# Fitting a nanobody to a GH114 protein from Fusobacterium nucleatum

A phenylalanine sits on a strand in the middle of this site, offering a binder both an aromatic ring to lean against and a backbone to pair with. It belongs to our target, a glycoside-hydrolase family GH114 TIM-barrel domain-containing protein from Fusobacterium nucleatum. The binder is a nanobody of 124 residues. All the structures and binding effects described here are computed predictions, and none is a measurement.

Target sequence: MKKEDLKTKFVSELLPSFNADKLYEAIKDYNDEDINSLDEVKNFLCFLNPENFSDIDEYYQALKNTNYDLLLVEVSYKNAFFTKEQIEDLKIKNNGGKRIVVAYLSIGEAENYRFYWNKKWNKKRPDWIIEESENWEGNYIVKYWSPEWKDIIKEYQKKLDEIEVDGYLLDTVDTYRYFEENYKGTVIN

Starting nanobody: QVQLQESGGGLVQAGGSLRLSCAASGRTSSIVLMGWFRQAPGKEREFVAAILWIGGLKYDADSVKGRFAISRDNAKNTVYLQMNSLKPEDTAVYYCAASDISFGNFRPEGFDYWGQGTQVTVSS

A model of the two together, with the target as the first chain:
Amino acid sequence: MKKEDLKTKFVSELLPSFNADKLYEAIKDYNDEDINSLDEVKNFLCFLNPENFSDIDEYYQALKNTNYDLLLVEVSYKNAFFTKEQIEDLKIKNNGGKRIVVAYLSIGEAENYRFYWNKKWNKKRPDWIIEESENWEGNYIVKYWSPEWKDIIKEYQKKLDEIEVDGYLLDTVDTYRYFEENYKGTVIN
Amino acid sequence: QVQLQESGGGLVQAGGSLRLSCAASGRTSSIVLMGWFRQAPGKEREFVAAILWIGGLKYDADSVKGRFAISRDNAKNTVYLQMNSLKPEDTAVYYCAASDISFGNFRPEGFDYWGQGTQVTVSS
């Protein structure tokens, strides 16, 4: 069969910048084994941008229709989280083997499209929200040590724990570098 | 285009340690995964360790688990391989590798960018 025949419905919606050779290599390691630890992982999908899907069900079905050993993914769509039942189902590969589901969590930048974003902040940001990221529209540098931000992260973590993801992919852990570069000599508590 | 520059190889006695470095340059913001492979004479290139660029998840081959540790410094776009308790069987050319695709595996064919390799020789 040709490489185009292996360009399957399983991942085409997840890979807008399609690379057929890389897709072919990734699906060659598809397997029906139970994956019980990161040590056993042979392949992975990292997917953080679900906005190209029409709704949460389409996004969920796209993830479910894959056989990756490890999903490192966004587990929400437009402020709706996957249900516990959906996450439990995603822990089963399309072919029946168990897999690991890890949720994305940004801890150094606030995202204005998330459940925790207050519309009032669009007009007047609290002092712990510094400025919009130069590289990512809708992402804001925060004082990551702020009690307010820490409470938001705890609430986010609680929501992820309630749906029973296997772990978190912690992002924006390098926000301290912004403060070193832009506020030399500032004491960060 | 991503370019990878390795350093830190050399000759070491069994039981010793070495630290390999791999600096990435070019379009480094697209990197998803970086790792290390090795190739001994007459053998196929084998996976050693990898680290996800975002989040820092690590994966080690069984043959080096507990002895080798991969780590990263995102500020310098650099990954490290700390190799401890070295054995003559660890003698190989070590290659740094990177992938800019959001899915993959740990086979050599799953990586797009490669360093030139650095020789590690462990004497008994």

Numbering runs sequentially along each chain, without an antibody scheme. The phenylalanine is the target's F44. The nanobody's CDR3 runs along that strand and reaches a helix carrying the target's K22, E25 and D29, while CDR2 covers a neighbouring hydrophobic patch. Every substitution is in the nanobody, and each variant is built on and compared with the working design, the best one so far.

## CDR3 and the charged helix

The variant with I101->G and R107->L, both in CDR3, scores level with the starting nanobody, which remains the working design. I101 rests against the target's K22 and R107 forms a salt bridge with its D29, whereas the replacements only graze those residues. The nanobody's L57 picks up a contact with the target's L38. Neither original side chain appears essential, perhaps because exposed contacts must compete with water.

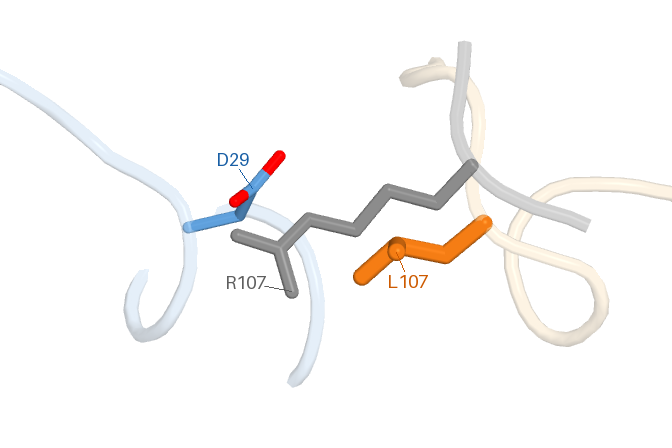
R107->L beside the target's D29, with the old side chain gray, the new one orange and target residues blue. Dashes in these pictures mark polar contacts in a single prediction; some don't hold up in repeat predictions, and the text doesn't count them.

Combining L33->I in CDR1, Y59->E in CDR2 and F103->W in CDR3 brings a large predicted loss. The original residues all make hydrophobic contacts with the target: L33 with F44, Y59 with V41, and F103 with a pocket that includes L23, A26, L45 and Y68. The variant cannot be placed reliably, so the cause remains open.

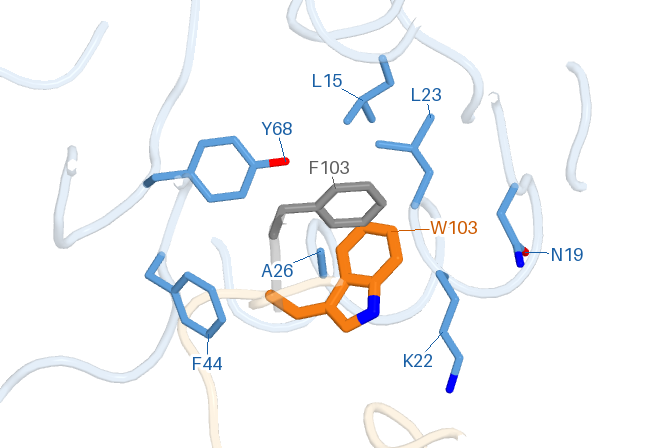
F103->W laid onto the earlier pose, among target residues including K22, L23, A26 and Y68.

## CDR2 and the hydrophobic patch

With L52->W, G55->S and Y59->R in CDR2, the nanobody is expected to be a much weaker binder. In the working design, L52 meets the target's L72, G55 skims its L169 and L170, and Y59 meets its V41. No trustworthy complex emerges for the variant. Each replacement is larger than the original, so crowding is plausible, though unproven.

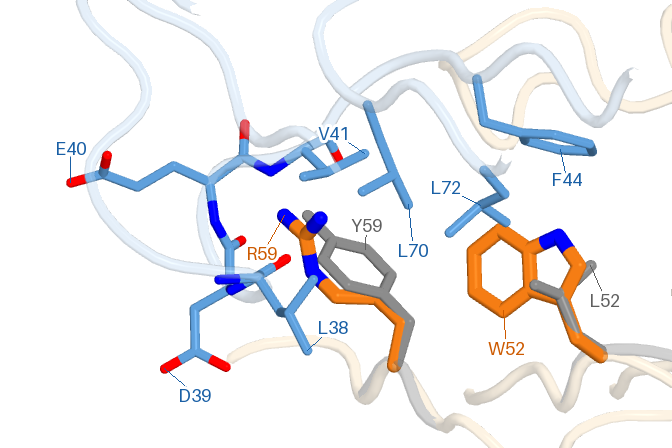
Y59->R and L52->W laid onto the earlier pose, near the target's L38, V41, F44, L70 and L72.

L52->F alone scores far above the working design and takes its place. The leucine reaches only the target's L72, while the phenylalanine also touches F44 and L70. Its broad, flat ring probably fills space that leucine leaves empty, burying more nonpolar surface. Elsewhere, the nanobody's S102 gains a contact with the target's L15.

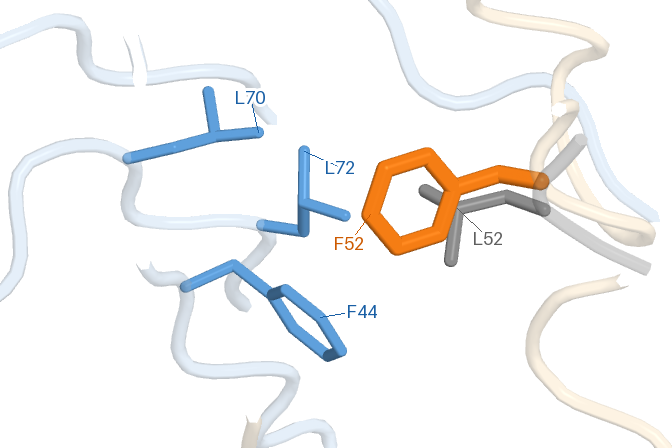
L52->F with the target's F44, L70 and L72.

I54->N in CDR2 is predicted to be very harmful. The isoleucine lies against the target's L169 and D171, but asparagine finds no lasting partner. The nanobody shifts, losing the backbone hydrogen bond from its G55 to the target's L170 as well as CDR3 contacts with L15 and K22. A short polar side chain seems unable to hold this edge in place.

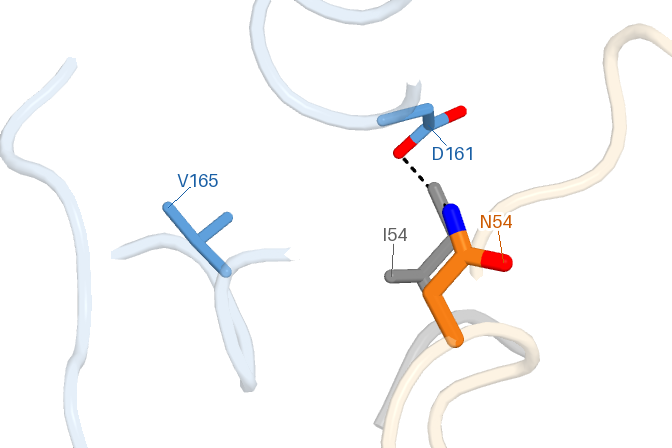
I54->N near the target's D161 and V165, with the old binder laid onto the new pose.

The combination of F52->S, Y59->W and F106->Y is far inferior by the score, and its binding position is uncertain. Serine removes the ring that spans the target's F44, L70 and L72. The other changes enlarge residues that touch the target's V41 and its neighbours. Losing the ring is a reasonable suspect, but the effects cannot be separated.

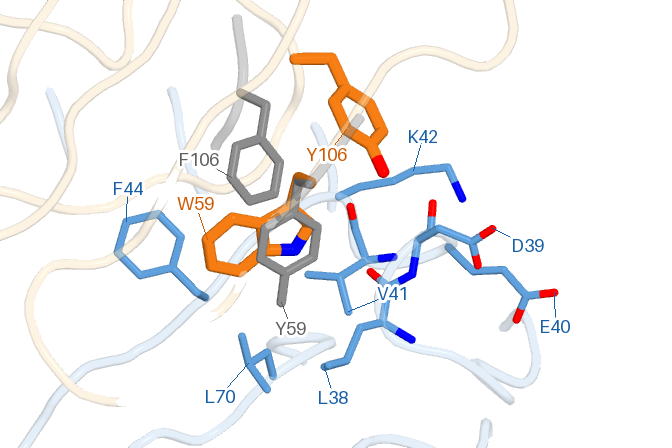
Y59->W and F106->Y laid onto the earlier pose, near the target's L38, V41, K42 and F44.

## The CDR3 pocket and the central strand

On its own, F103->W produces a large predicted loss. The phenylalanine is enclosed by the target's S12, L15, K22, L23, L45 and Y68, and with tryptophan there is no dependable model of the complex. The pocket probably lacks room for a double ring. This substitution could also be enough to explain the earlier triple variant that contains it.

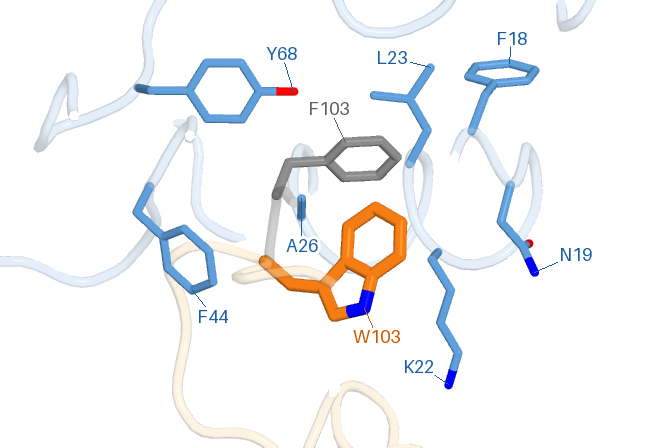
F103->W laid onto the earlier pose, with the target's F18, K22, L23, A26 and Y68.

Together, F52->L, S102->A and N105->R score far below the working design, with no reliable placement. Position 52 reverts to its smaller side chain, and S102 loses its hydroxyl beside the target's C46. Arginine replaces an asparagine that hydrogen-bonds to the target's D29 and the backbone of E25. An attractive charge may be no substitute for that compact geometry, although this variant does not isolate it.

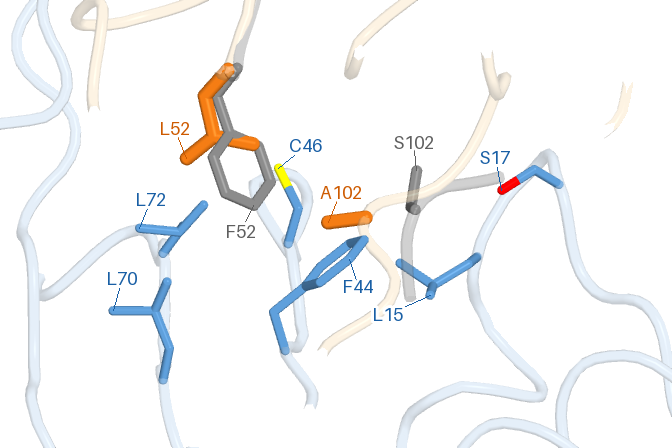
S102->A and F52->L laid onto the earlier pose, near the target's L15, F44, C46, L70 and L72.

The CDR3 substitutions S99->L, I101->G and S102->M yield a predicted gain, and all enter the working design. L99 reaches the target's F44, where serine has no steady contact. M102 keeps the backbone hydrogen bond to the target's C46 and extends to P16 and F47. G101 gives up touching the target's K22, but the nanobody's D100 now hydrogen-bonds to that lysine through its backbone. Added hydrophobic coverage is a likely explanation, with credit belonging to the set.

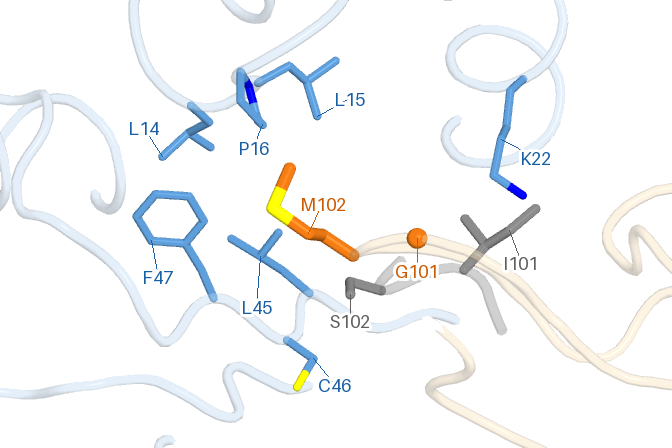
S102->M and I101->G with the target's L15, P16, K22, C46 and F47.

G101->P with M102->A is expected to be a weaker binder. Proline touches the target's K22, but the D100 hydrogen bond to that residue disappears. Alanine retains the backbone pairing with the target's C46 while falling short of P16 and F47. The stiffer loop, the shorter side chain or both may be responsible.

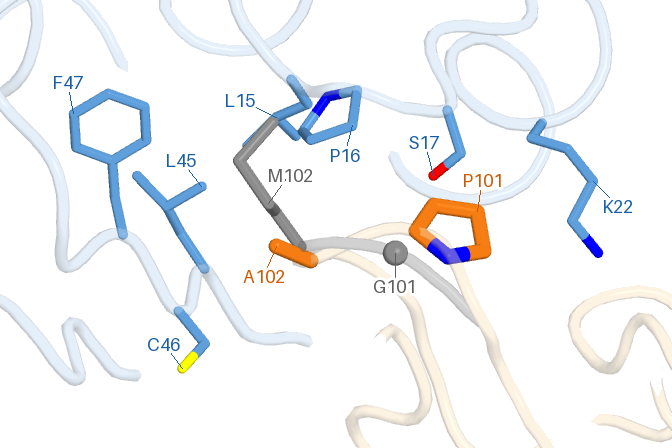
M102->A and G101->P with the target's L15, P16, K22, C46 and F47.

L33->F, F106->G and E109->P are jointly predicted to be very harmful. L33 and F106 both touch the target's F44, and these changes enlarge one and strip the other of its side chain. Proline removes an acid close to the target's acidic E25, but also constrains the loop. Without a credible model of the complex, any relief from charge repulsion cannot be judged.

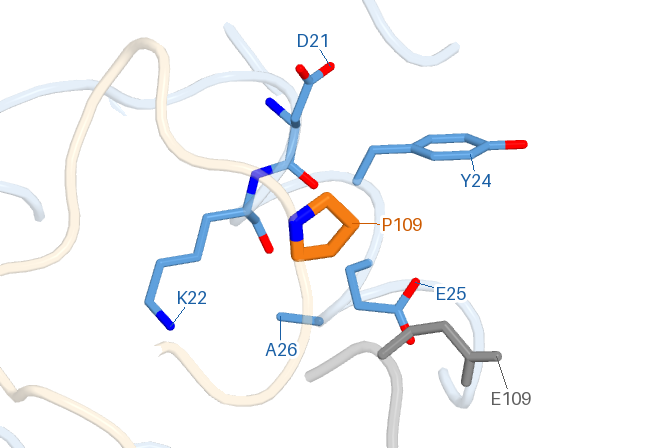
E109->P laid onto the earlier pose, beside the target's K22, E25 and A26.

## CDR1 and the edges of the site

The CDR1 pair S29->F and V32->L is superior by the score and is carried forward. V32 touches the target's C46, and the longer leucine adds F44. The nanobody's position 29 has no steady target contact before or after, and its F103 loses touch with the target's L15. The contacts point toward L32, though an indirect effect of F29 on the loop remains possible.

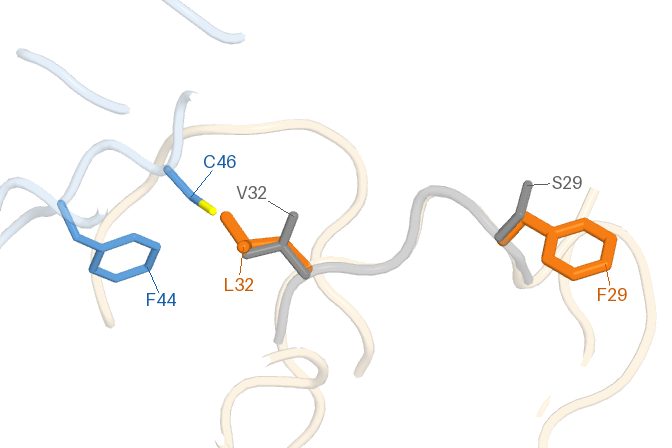
V32->L and S29->F with the target's F44 and C46.

I54->K with D112->N gives a predicted loss. K54 forms a salt bridge with the target's D171 and touches L48, but leaves L169. N112 still touches the target's K22 without the aspartate's salt bridge. The nanobody's backbone hydrogen bond to K22 moves from D100 to G110, and its K65 pairs with the target's D39. The new polar contacts apparently do not repay what is lost.

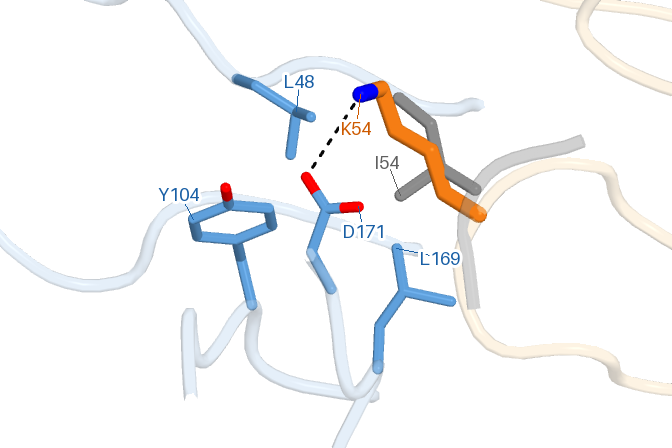
I54->K with the target's L48, Y104, L169 and D171.

## The strand and the loop leading into it

G104->S in CDR3 scores far below the working design. The backbone hydrogen bond to the target's F44 survives, but the nanobody shifts and its N105 loses contact with the target's N43. Glycine probably suits this spot because it allows a close approach, or a backbone shape that serine adopts less easily.

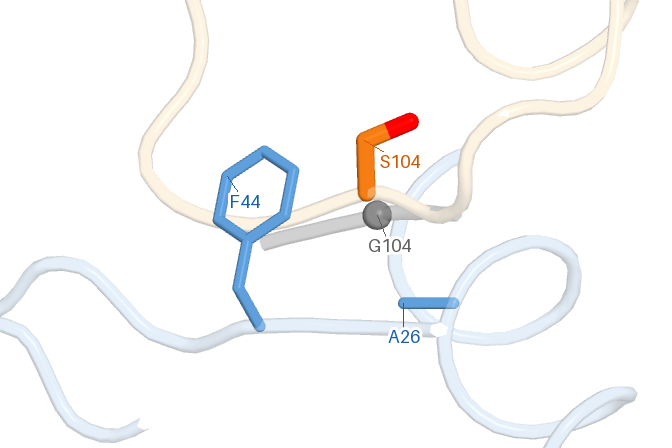
G104->S with the target's A26 and F44.

Y59->F with F106->R is predicted to be harmless but no better, so the working design stands. F59 loses tyrosine's hydrogen bond to the backbone of the target's L38, keeps V41 and adds F44. R106 trades ring contacts with the target's V41, K42 and F44 for hydrogen bonds to the backbone of V41 and K42. The nanobody's F52 also regains the target's L70. These exchanges seem roughly to balance.

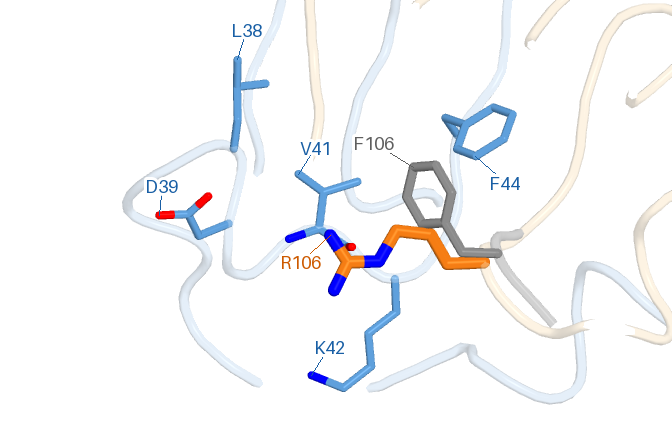
F106->R with the target's L38, D39, V41, K42 and F44.

A much weaker binder is expected from Y59->E with L99->F. Glutamate only brushes the target's L38, D39 and V41, losing tyrosine's packing and hydrogen bond while bringing one acid near another. F99 still touches the target's F44, but the nanobody's L32 no longer does. Hydrogen bonds from D100 and N105 to the target helix also disappear. Both charge mismatch and crowding could contribute.

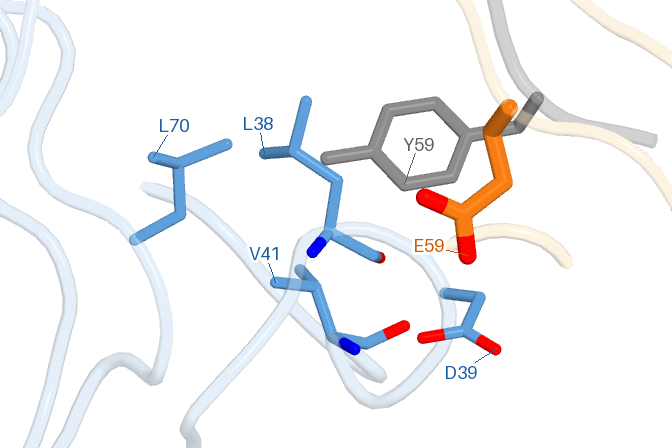
Y59->E with the target's L38, D39, V41 and L70.

F106->E, R107->K and E109->H together are far inferior by the score, leaving the complex unresolved. They replace a ring beside the target's V41, K42 and F44 with an acid, alter the salt-bridge partner of its D29, and remove the negative charge near its E25. Since R107 is dispensable in an earlier variant, the acid at 106 is a plausible suspect, but it is not tested alone.

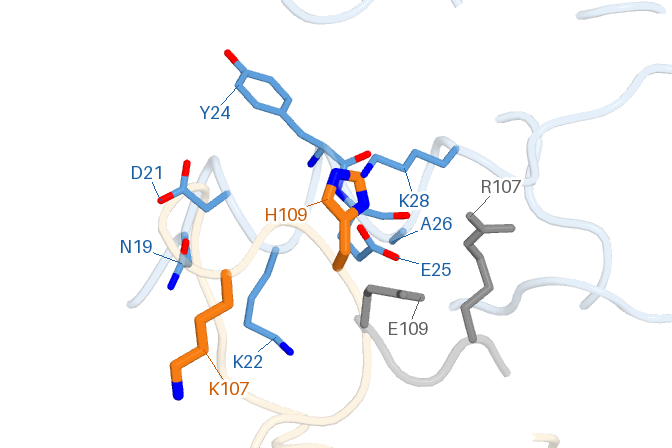
E109->H and R107->K laid onto the earlier pose, near the target's K22, E25, A26 and K28.

## What this target wants

The best design overall carries S29->F, V32->L, L52->F, S99->L, I101->G and S102->M. It scores far above the start, and its interface is modelled with confidence.

Final nanobody: QVQLQESGGGLVQAGGSLRLSCAASGRTFSILLMGWFRQAPGKEREFVAAIFWIGGLKYDADSVKGRFAISRDNAKNTVYLQMNSLKPEDTAVYYCAALDGMFGNFRPEGFDYWGQGTQVTVSS

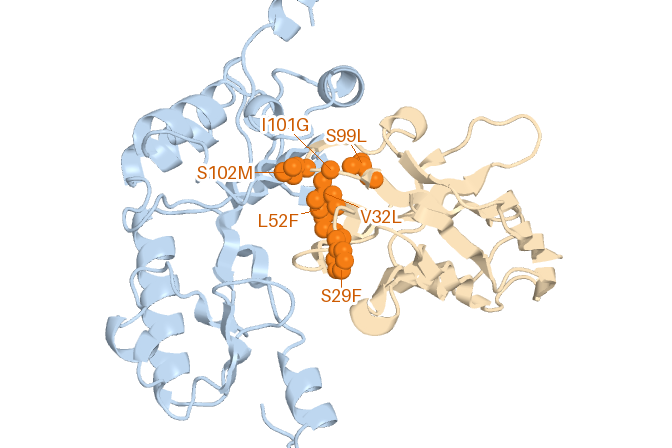
The final complex, with the target pale blue, the nanobody pale orange and side chains that differ from the start as orange spheres.

The predictions favor surrounding the target's F44 with hydrophobic side chains, here the nanobody's L32, L33, F52, L99 and F106. The clearest single gain is phenylalanine at 52, which also covers the target's L72. Leucines at 32 and 99 and methionine at 102 have support only as parts of combinations.

CDR3 pairs its backbone with the target strand at positions 102 and 104. The predictions favor glycine at 104 and phenylalanine at 103 in the adjoining pocket, with N105 retained for its hydrogen bonds to the helix. In CDR2, they favor isoleucine at 54 against the target's L169 and a tyrosine or phenylalanine at 59 against its V41. Nanobody positions 106 and 107 allow some freedom, since arginine and leucine, respectively, appear in variants that hold level.

The clearest things to avoid are tryptophan at 103, serine at 104 and asparagine at 54, each predicted to be very harmful alone. Acids at 59 or 106 are also suspect, on less direct evidence. Overall, the predictions reward well-fitted nonpolar packing around the paired strand more than added charge at its edges.